Side-chain swaps in a nanobody against an acyl carrier protein

The nanobody covers a surface of the Enterobacterales acyl carrier protein formed by a helix near the N-terminus, the loop that follows it and part of a later helix. Aspartates and glutamates make this surface acidic, and alanines and larger nonpolar residues lie among them.

Target sequence: MKTPQLADIIALLAETGDQDDSLQAELTVEDADKSLEELGFDSLALFNFAIMVEKEFGVHLSFDDLMNYRTISSLSDAIQHLFINRSEG

Starting nanobody sequence: QVQLQESGGGLVQAGGSLRLSCAASGRTRGIALMGWFRQAPGKEREFVATINKVDNGIYYTDSVKGRFTISRDNAKNTVYLQMNSLKPDDTAVYYCAAARLSLGGYSDPESYHYWGQGTQVTVSS

The two are predicted to dock like this:
């Protein structure tokens, strides 16, 4: 499985918002440096995203990770680093 | 779930043009790739073109480069394939396909999660 790229992470984040009218209808790489709060992601949405990340990529995002990485780009970088290290589990 | 509906196929003389459309409906926010495959009788389904809507990456198979142009309308979740300078070898059923993630590569049909029913393109000599 290849390392998830920024575009894959954005697509998965967008998928978590399919049923949430407060979320931006389309996410692209142009949104990468916006805060997740500005994009409409609350704690529940980010928790659901973390579940999907573990399911799709085998990467565990802790609550502290979600609190620490507040833009798509920073969250994507964190996921990619965790993915590279996941093969030891 | 995502549903894909193709339109725009038909019969055209060699050298002519057609424009295919693929409208996506359902839970489309998580779709990263939308594109086109084709299958001629007795042949394997082959990659034609795809677009990554997250980063606007665009990819074509070599035999259509310079002749076909893929584009999309973000507001309508619709992807288009403008096919110019058509050749008899372009005759096939054209399928729209969509993928949630690009992890398996853009040219492999096994990487695509959703498929349309196909539209026939026939190019007469």
């Amino acid at each position: 499985m290849k390392t998830p790229q920024l575009a894959d992470i954005i697509a998965l984040l967008a998928e978590t918002g399919d049923q949430d009218d407060s979320l931006q209808a389309e996410l692209t790489v142009e949104d990468a440096d916006k805060s997740l709060e500005e994009l409409g992601f609350d704690s529940l949405a980010l928790f659901n995203f973390a579940i999907m990340v573990e399911k799709e990529f085998g990467v565990h995002l802790s609550f502290d990770d979600l609190m620490n990485y507040r833009t798509i780009s920073s969250l994507s970088d964190a996921i990619q680093h965790l993915f590279i290290n996941r093969s030891e589990g | 779930q995502v549903q894909l509906q193709e339109s725009g196929g038909g019969l055209v003389q060699a050298g002519g043009s057609l424009r295919l459309s693929c409208a996506a409906s359902g839970r489309t926010r998580g779709i990263a790739l939308m594109g086109w495959f084709r299958q001629a009788p007795g042949k394997e389904r082959e990659f034609v073109a795809t677009i990554n809507k997250v980063d606007n990456g665009i990819y074509y198979t070599d035999s259509v480069k310079g002749r076909f142009t893929i584009s999309r309308d973000n507001a309508k979740n619709t992807v288009y394939l403008q096919m110019n300078s058509l050749k008899p070898d372009d005759t096939a059923v054209y399928y729209c396909a969509a993928a949630r993630l690009s992890l398996g590569g853009y040219s492999d049909p096994e990487s695509y999660h959703y498929w349309g029913q196909g539209t026939q393109v026939t190019v007469s000599s």

All structures and changes in binding described here are computational predictions, not experimental observations. Residues are numbered sequentially along each chain, without an antibody numbering scheme. Every swap is made in the nanobody, and each design is built on and compared with the template, the best design up to that point.

1. Arg29His + Gly30Pro alters CDR1. Arg29 lies against target Ala14, Gly17 and Asp18 and hydrogen-bonds to the last two, while Gly30 grazes target Ala11, Glu15 and Asp18. The design comes out behind in the prediction. Pro30 meets target Glu15, but His29 has no lasting contact, and nanobody Arg27 and Leu101 lose target Asp18 and Phe57, respectively. A shorter, mostly neutral histidine probably cannot replace arginine beside this acidic loop, although the proline may share the blame.

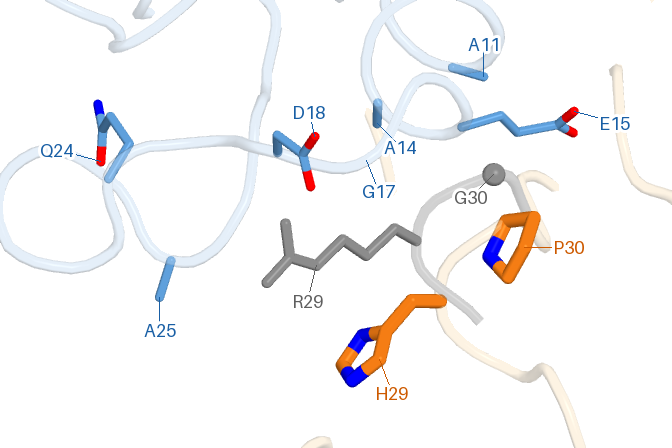
Arg29His + Gly30Pro is shown near target Ala14, Glu15, Gly17 and Asp18, with old side chains in gray, new ones in orange and target residues in blue. Dashes in these pictures mark polar contacts in a single prediction; the discussion ignores those that don't recur across predictions.

2. Ala32Leu enlarges a CDR1 residue that only just reaches target Ala11. The design is predicted to bind better and becomes the template. Leu32 rests on target Ala7, Asp8 and Ala11, and nanobody Leu101 gains contact with target Glu56. The two small alanines, a helical turn apart, seem to leave a nonpolar space that leucine can fill.

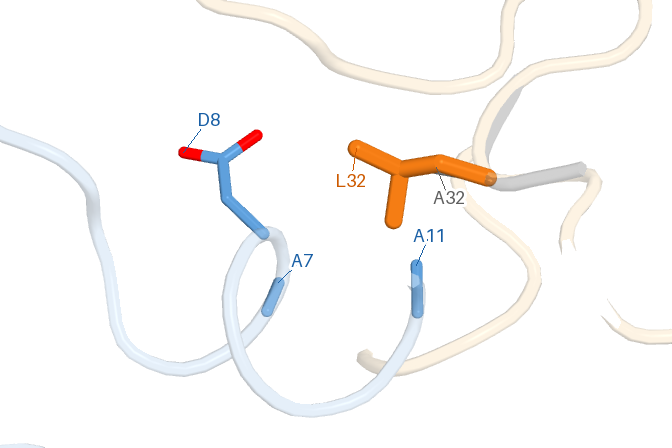
Ala32Leu is shown with target Ala7, Asp8 and Ala11.

3. Val54Asn replaces a CDR2 residue that sits against target Ala7, Ile10 and Thr28 and shares a backbone hydrogen bond with target Val29. The swap is predicted to be severely damaging. The nanobody can no longer be placed reliably, so its new contacts are unknown. Asparagine is close to valine in size, which suggests that its polar amide is what this largely nonpolar patch disfavors.

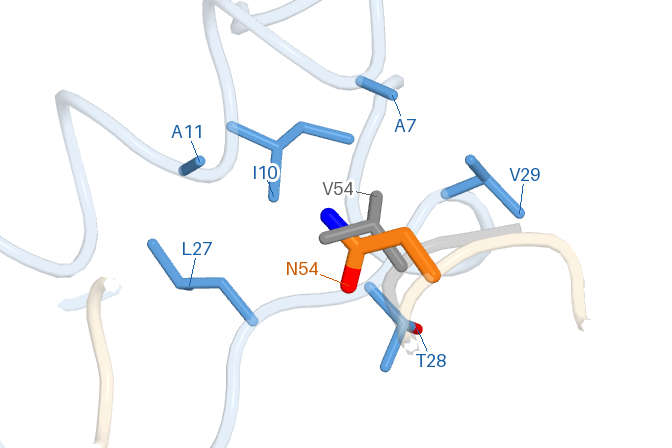
Val54Asn is shown with target Ala7, Ile10, Thr28 and Val29.

4. Leu32Ile + Ser102Arg changes two neighbors of the same helix. Leu32 covers target Ala7, Asp8 and Ala11, and Ser102 in CDR3 hydrogen-bonds to that aspartate through both backbone and side chain. The design comes out far behind in the prediction, with no dependable binding geometry. Arginine may be too bulky for the serine's place despite its complementary charge, but this design cannot separate the two swaps.

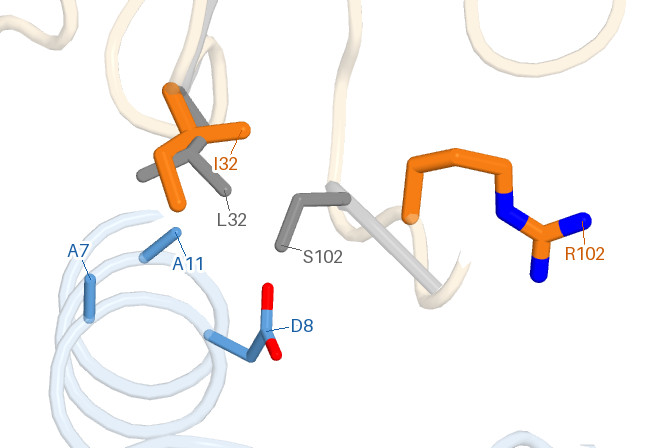
Leu32Ile + Ser102Arg is shown with target Ala7, Asp8 and Ala11.

5. Arg100Ser shortens the CDR3 residue that forms salt bridges with target Glu15 and Glu56. The design is predicted to bind much worse, and its position on the target is uncertain. Serine has neither the charge nor the reach to link the two glutamates, which probably accounts for the loss.

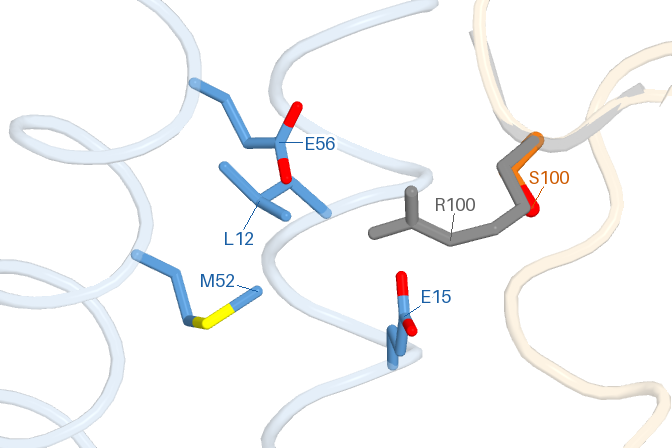
Arg100Ser is shown with target Leu12, Glu15, Met52 and Glu56.

6. Arg100Phe puts an aromatic ring in place of the same bridge between target Glu15 and Glu56. The swap is predicted to destabilize the complex greatly, and no trustworthy arrangement emerges. Although target Leu12 and Met52 lie nearby, nonpolar bulk apparently cannot make up for the salt bridges.

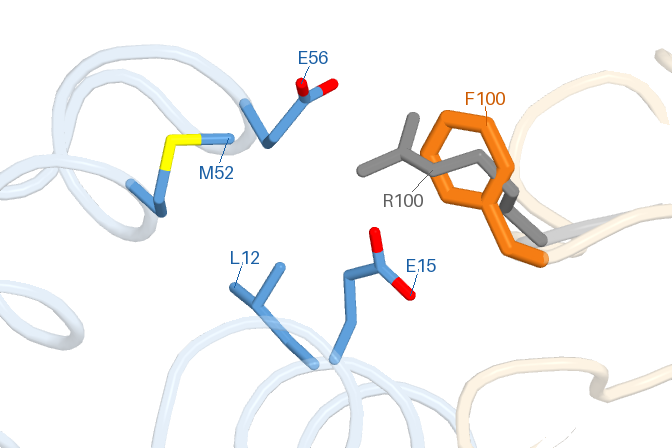
Arg100Phe is shown with target Leu12, Glu15, Met52 and Glu56.

7. Arg100Asn offers target Glu15 and Glu56 a neutral amide instead of their charged partner. This design comes out far behind in the prediction, leaving its contacts unresolved. Asparagine can donate hydrogen bonds, but that seems insufficient on a short, uncharged side chain.

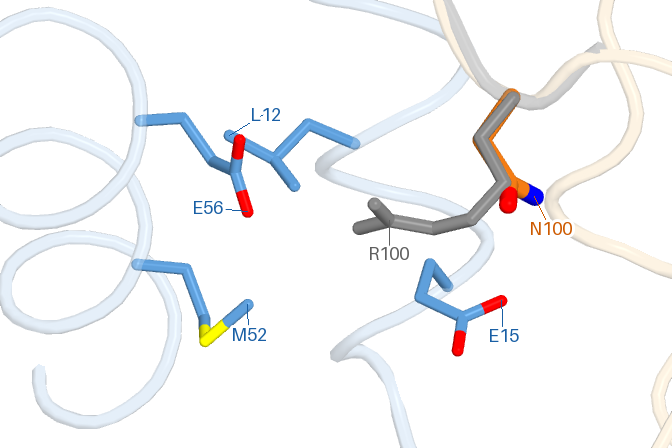
Arg100Asn is shown with target Leu12, Glu15, Met52 and Glu56.

8. Leu32Ile, now alone, reshapes the side chain lying across target Ala7, Asp8 and Ala11. The design is predicted to bind worse. Ile32 keeps only target Ala7, probably because branching next to the backbone spreads the same atoms less effectively over the helix. The setback is smaller than in design 4, implying that Ser102Arg adds harm there.

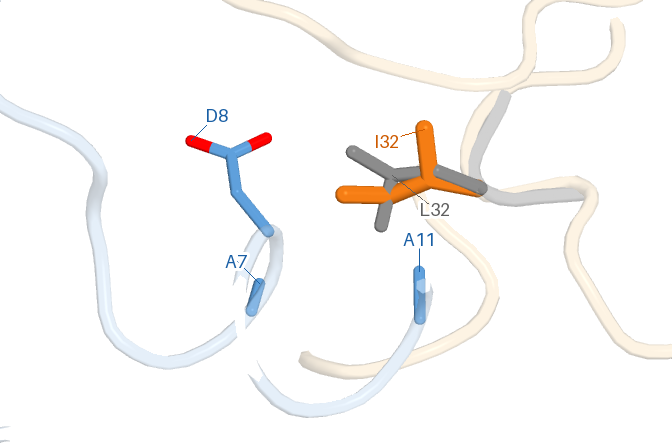
Leu32Ile is shown with target Ala7, Asp8 and Ala11.

9. Asn52Tyr introduces a large ring at a CDR2 position in marginal contact with target Ala7. The swap is predicted to be highly damaging, and the model settles on no reliable complex. There may be too little room for tyrosine, although no contacts are available to confirm this.

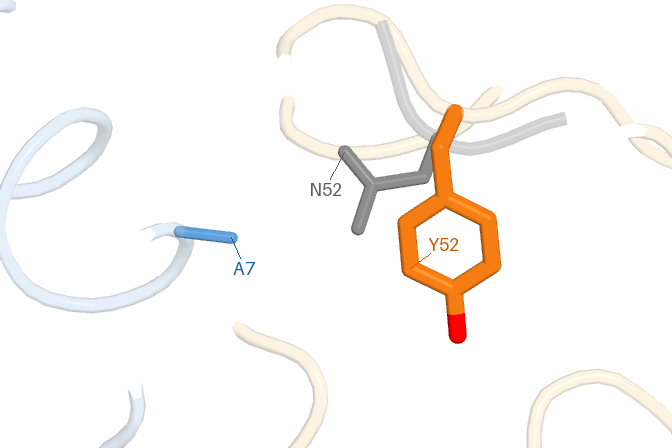
Asn52Tyr is shown with target Ala7.

10. Asp55Ile replaces a CDR2 carboxylate that brushes target Ala7 and Val29 in the template. The design is predicted to bind far worse and cannot be positioned with confidence. Removing a negative charge near an acidic target might seem helpful, and the sparse contacts do not explain the result. The aspartate may support a loop shape that isoleucine disfavors.

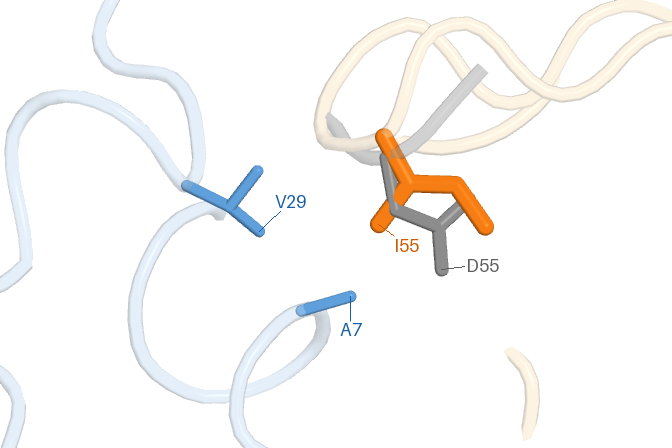
Asp55Ile is shown with target Ala7 and Val29.

11. Leu101Lys + Gly105Trp alters CDR3, where Leu101 lies against target Asp8, Glu56 and Phe57 and Gly105 has no persistent target contact. The pair is predicted to destabilize the complex strongly, and the new interface is undefined. Lysine may suit the phenylalanine ring poorly despite the nearby acids, or tryptophan may distort the loop.

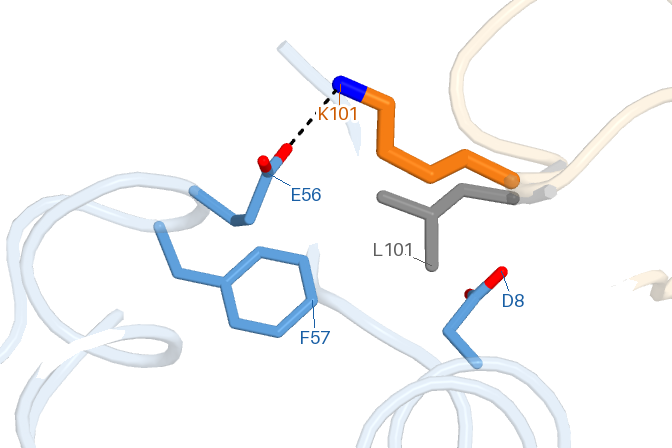
Leu101Lys is shown with target Asp8, Glu56 and Phe57.

12. Lys53Ile removes a positive charge from CDR2, where the lysine lightly touches target Glu26 and Thr28. The design comes out far behind in the prediction. Ile53 keeps those faint contacts and nanobody Arg29 gains target Gln19, but Leu32 loses target Asp8 and Arg100 loses its salt bridge to target Glu56. The lysine's charge may help seat the whole nanobody on the acidic surface.

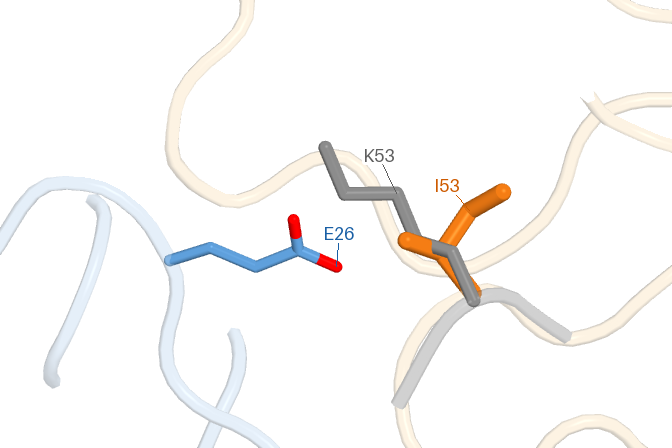
Lys53Ile is shown with target Glu26.

13. Arg100Tyr exchanges the salt bridges to target Glu15 and Glu56 for a phenol. The swap is predicted to be very damaging, with no credible placement of the nanobody. Small, polar and aromatic replacements have now fared alike, and the simplest inference is that this position needs a positive charge on a long side chain.

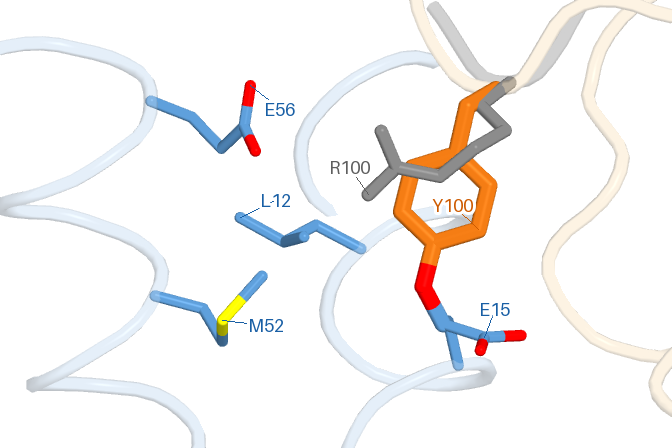
Arg100Tyr is shown with target Leu12, Glu15, Met52 and Glu56.

14. Gly30Ile adds a branched side chain where CDR1 skims target Ala11 and Glu15. The swap is predicted to be tolerated, with no clear gain, and the template stays. Ile30 rests on target Glu15, while nanobody Arg29 loses a hydrogen bond to the backbone of target Asp20 and Leu101 loses target Phe57. These changes may cancel out.

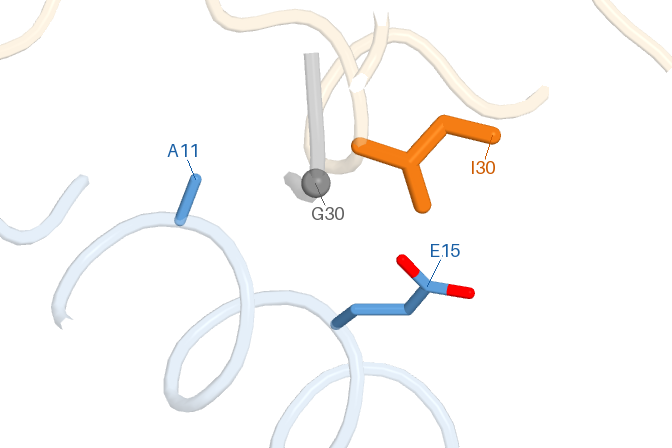
Gly30Ile is shown with target Ala11 and Glu15.

15. Ser111Gly removes a CDR3 side chain that has no consistent contact with the target. The design comes out ahead in the prediction and becomes the template, retaining Ala32Leu. Gly111 does not engage the target either, so contacts offer no explanation. Glycine's backbone freedom might let the loop adopt its bound shape more easily.

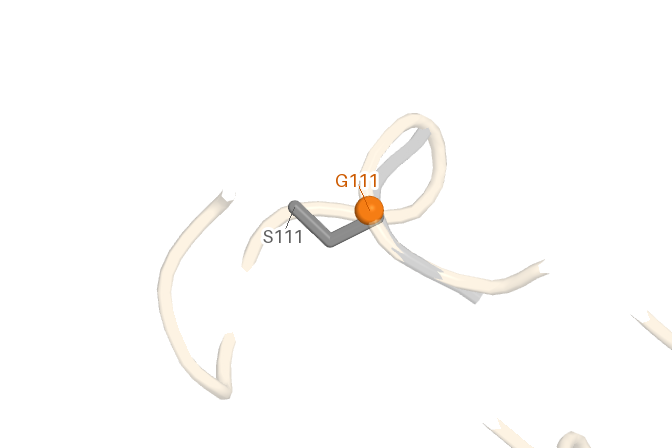
Ser111Gly is shown with no target residue close enough to draw.

16. Lys53Arg + Gly104Leu spans CDR2 and CDR3. In the current template Lys53 forms a salt bridge with target Glu26, whereas Gly104 has no stable partner on the target. The pair is predicted to be advantageous, and both swaps enter the template. Arg53 only grazes target Glu26 and Thr28, and Leu104 makes no lasting contact. Elsewhere, nanobody Arg27 takes over from Arg29 a salt bridge to target Asp18, Asp55 settles against target Val29, and Leu103 gains a backbone hydrogen bond with target Lys2. The benefit appears indirect and cannot be assigned to either swap alone.

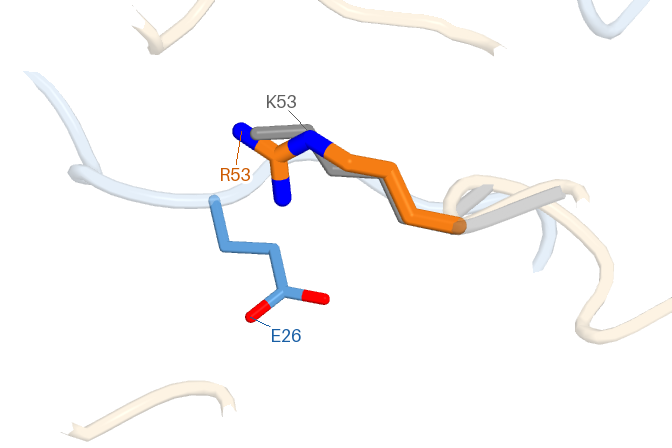
Lys53Arg is shown with target Glu26.

17. His113Asp places a negative charge at a CDR3 position without sustained target contact. The design comes out level in the prediction and is not carried forward. Asp113 also stays clear of the target, which may explain the tolerance. Nanobody Arg29 loses its backbone hydrogen bond to target Asp18, and Asp55 loses target Val29, at no evident cost.

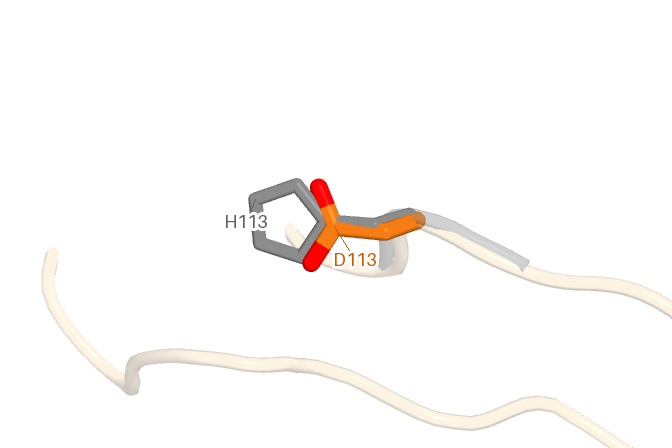
His113Asp is shown with no target residue close enough to draw.

18. Asn56Gly + Ser107Asp changes one residue in CDR2 and one in CDR3, neither in regular contact with the target. The design is predicted to bind about equally well, so the template is kept. The new residues likewise find no partner. Nanobody Arg29 gains contact with target Gly17 and a salt bridge to target Asp18, perhaps offset by Asp55 leaving target Val29.

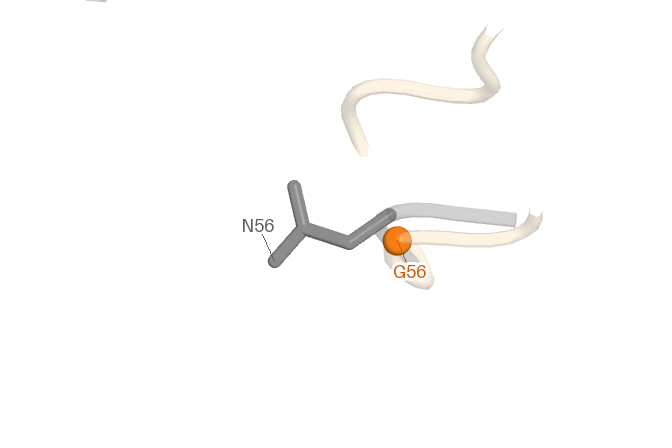
Asn56Gly is shown with no target residue close enough to draw.

19. Arg53Gln + Ser102Arg moves a positive charge from CDR2 to CDR3. Arg53 brushes target Glu26 and Thr28, and Ser102 hydrogen-bonds to target Asp8. The design is predicted to bind much worse. Arg102 keeps the backbone hydrogen bond and forms a salt bridge with target Asp8, but Gln53 has no firm contact. Nanobody Arg100 lies closer against target Glu15 yet loses its bridge to target Glu56, Arg29 loses its backbone bond to target Asp18, and Asp55 leaves target Val29. The new salt bridge apparently cannot repay these losses, and designs 4, 8 and 12 suggest that either swap could contribute.

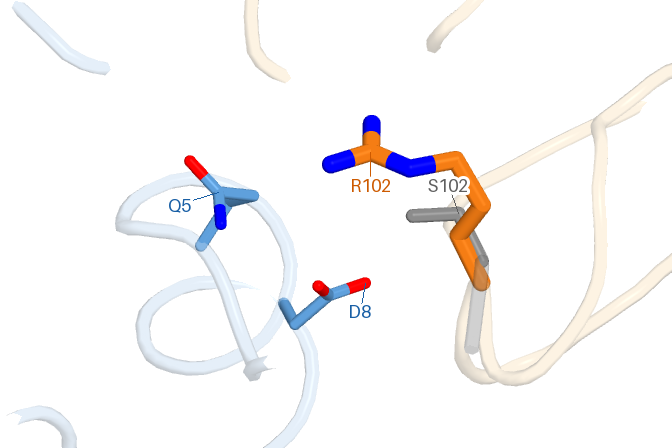
Ser102Arg is shown with target Gln5 and Asp8.

The best design overall is design 16, which carries Ala32Leu + Lys53Arg + Gly104Leu + Ser111Gly. It is predicted to bind far better than the starting nanobody, and its interface is modelled with confidence.

Final sequence: QVQLQESGGGLVQAGGSLRLSCAASGRTRGILLMGWFRQAPGKEREFVATINRVDNGIYYTDSVKGRFTISRDNAKNTVYLQMNSLKPDDTAVYYCAAARLSLLGYSDPEGYHYWGQGTQVTVSS

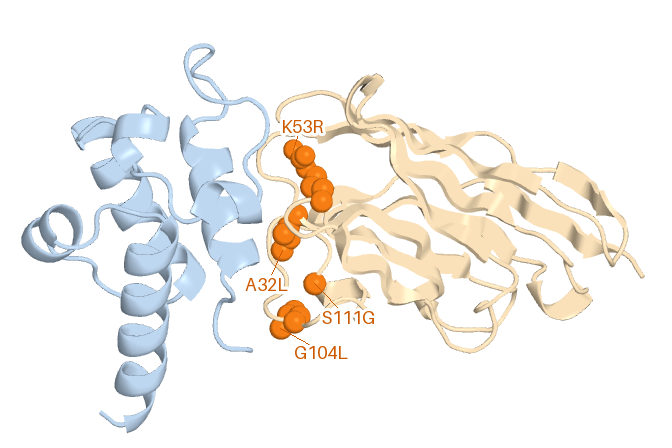
The whole final complex is shown with the target in pale blue, the nanobody in pale orange and the side chains that differ from the start as orange spheres.

The predictions favor a binder that combines close nonpolar packing on the target's first helix with well-placed positive charges around it. In the nanobody, position 32 prefers leucine to alanine or isoleucine, and position 54 prefers nonpolar valine to asparagine. Arg100 links target Glu15 and Glu56, and none of the neutral replacements tried can stand in for it. Position 53 appears to want lysine or arginine near target Glu26, and position 102 a small hydrogen-bonding residue facing target Asp8.

Other contacts complete the modelled interface, though none is tested alone. Nanobody Arg27 and Arg29 hold the loop around target Asp18, framework Arg72 and Asn74 engage target Glu26, and Leu101 and Leu103 cover target Phe57. Away from direct contact, Gly111 is favored in CDR3. The predictions argue against removing positive charges from the interface, against tyrosine at 52 or isoleucine at 55, and against adding a basic residue merely because a target acid lies nearby.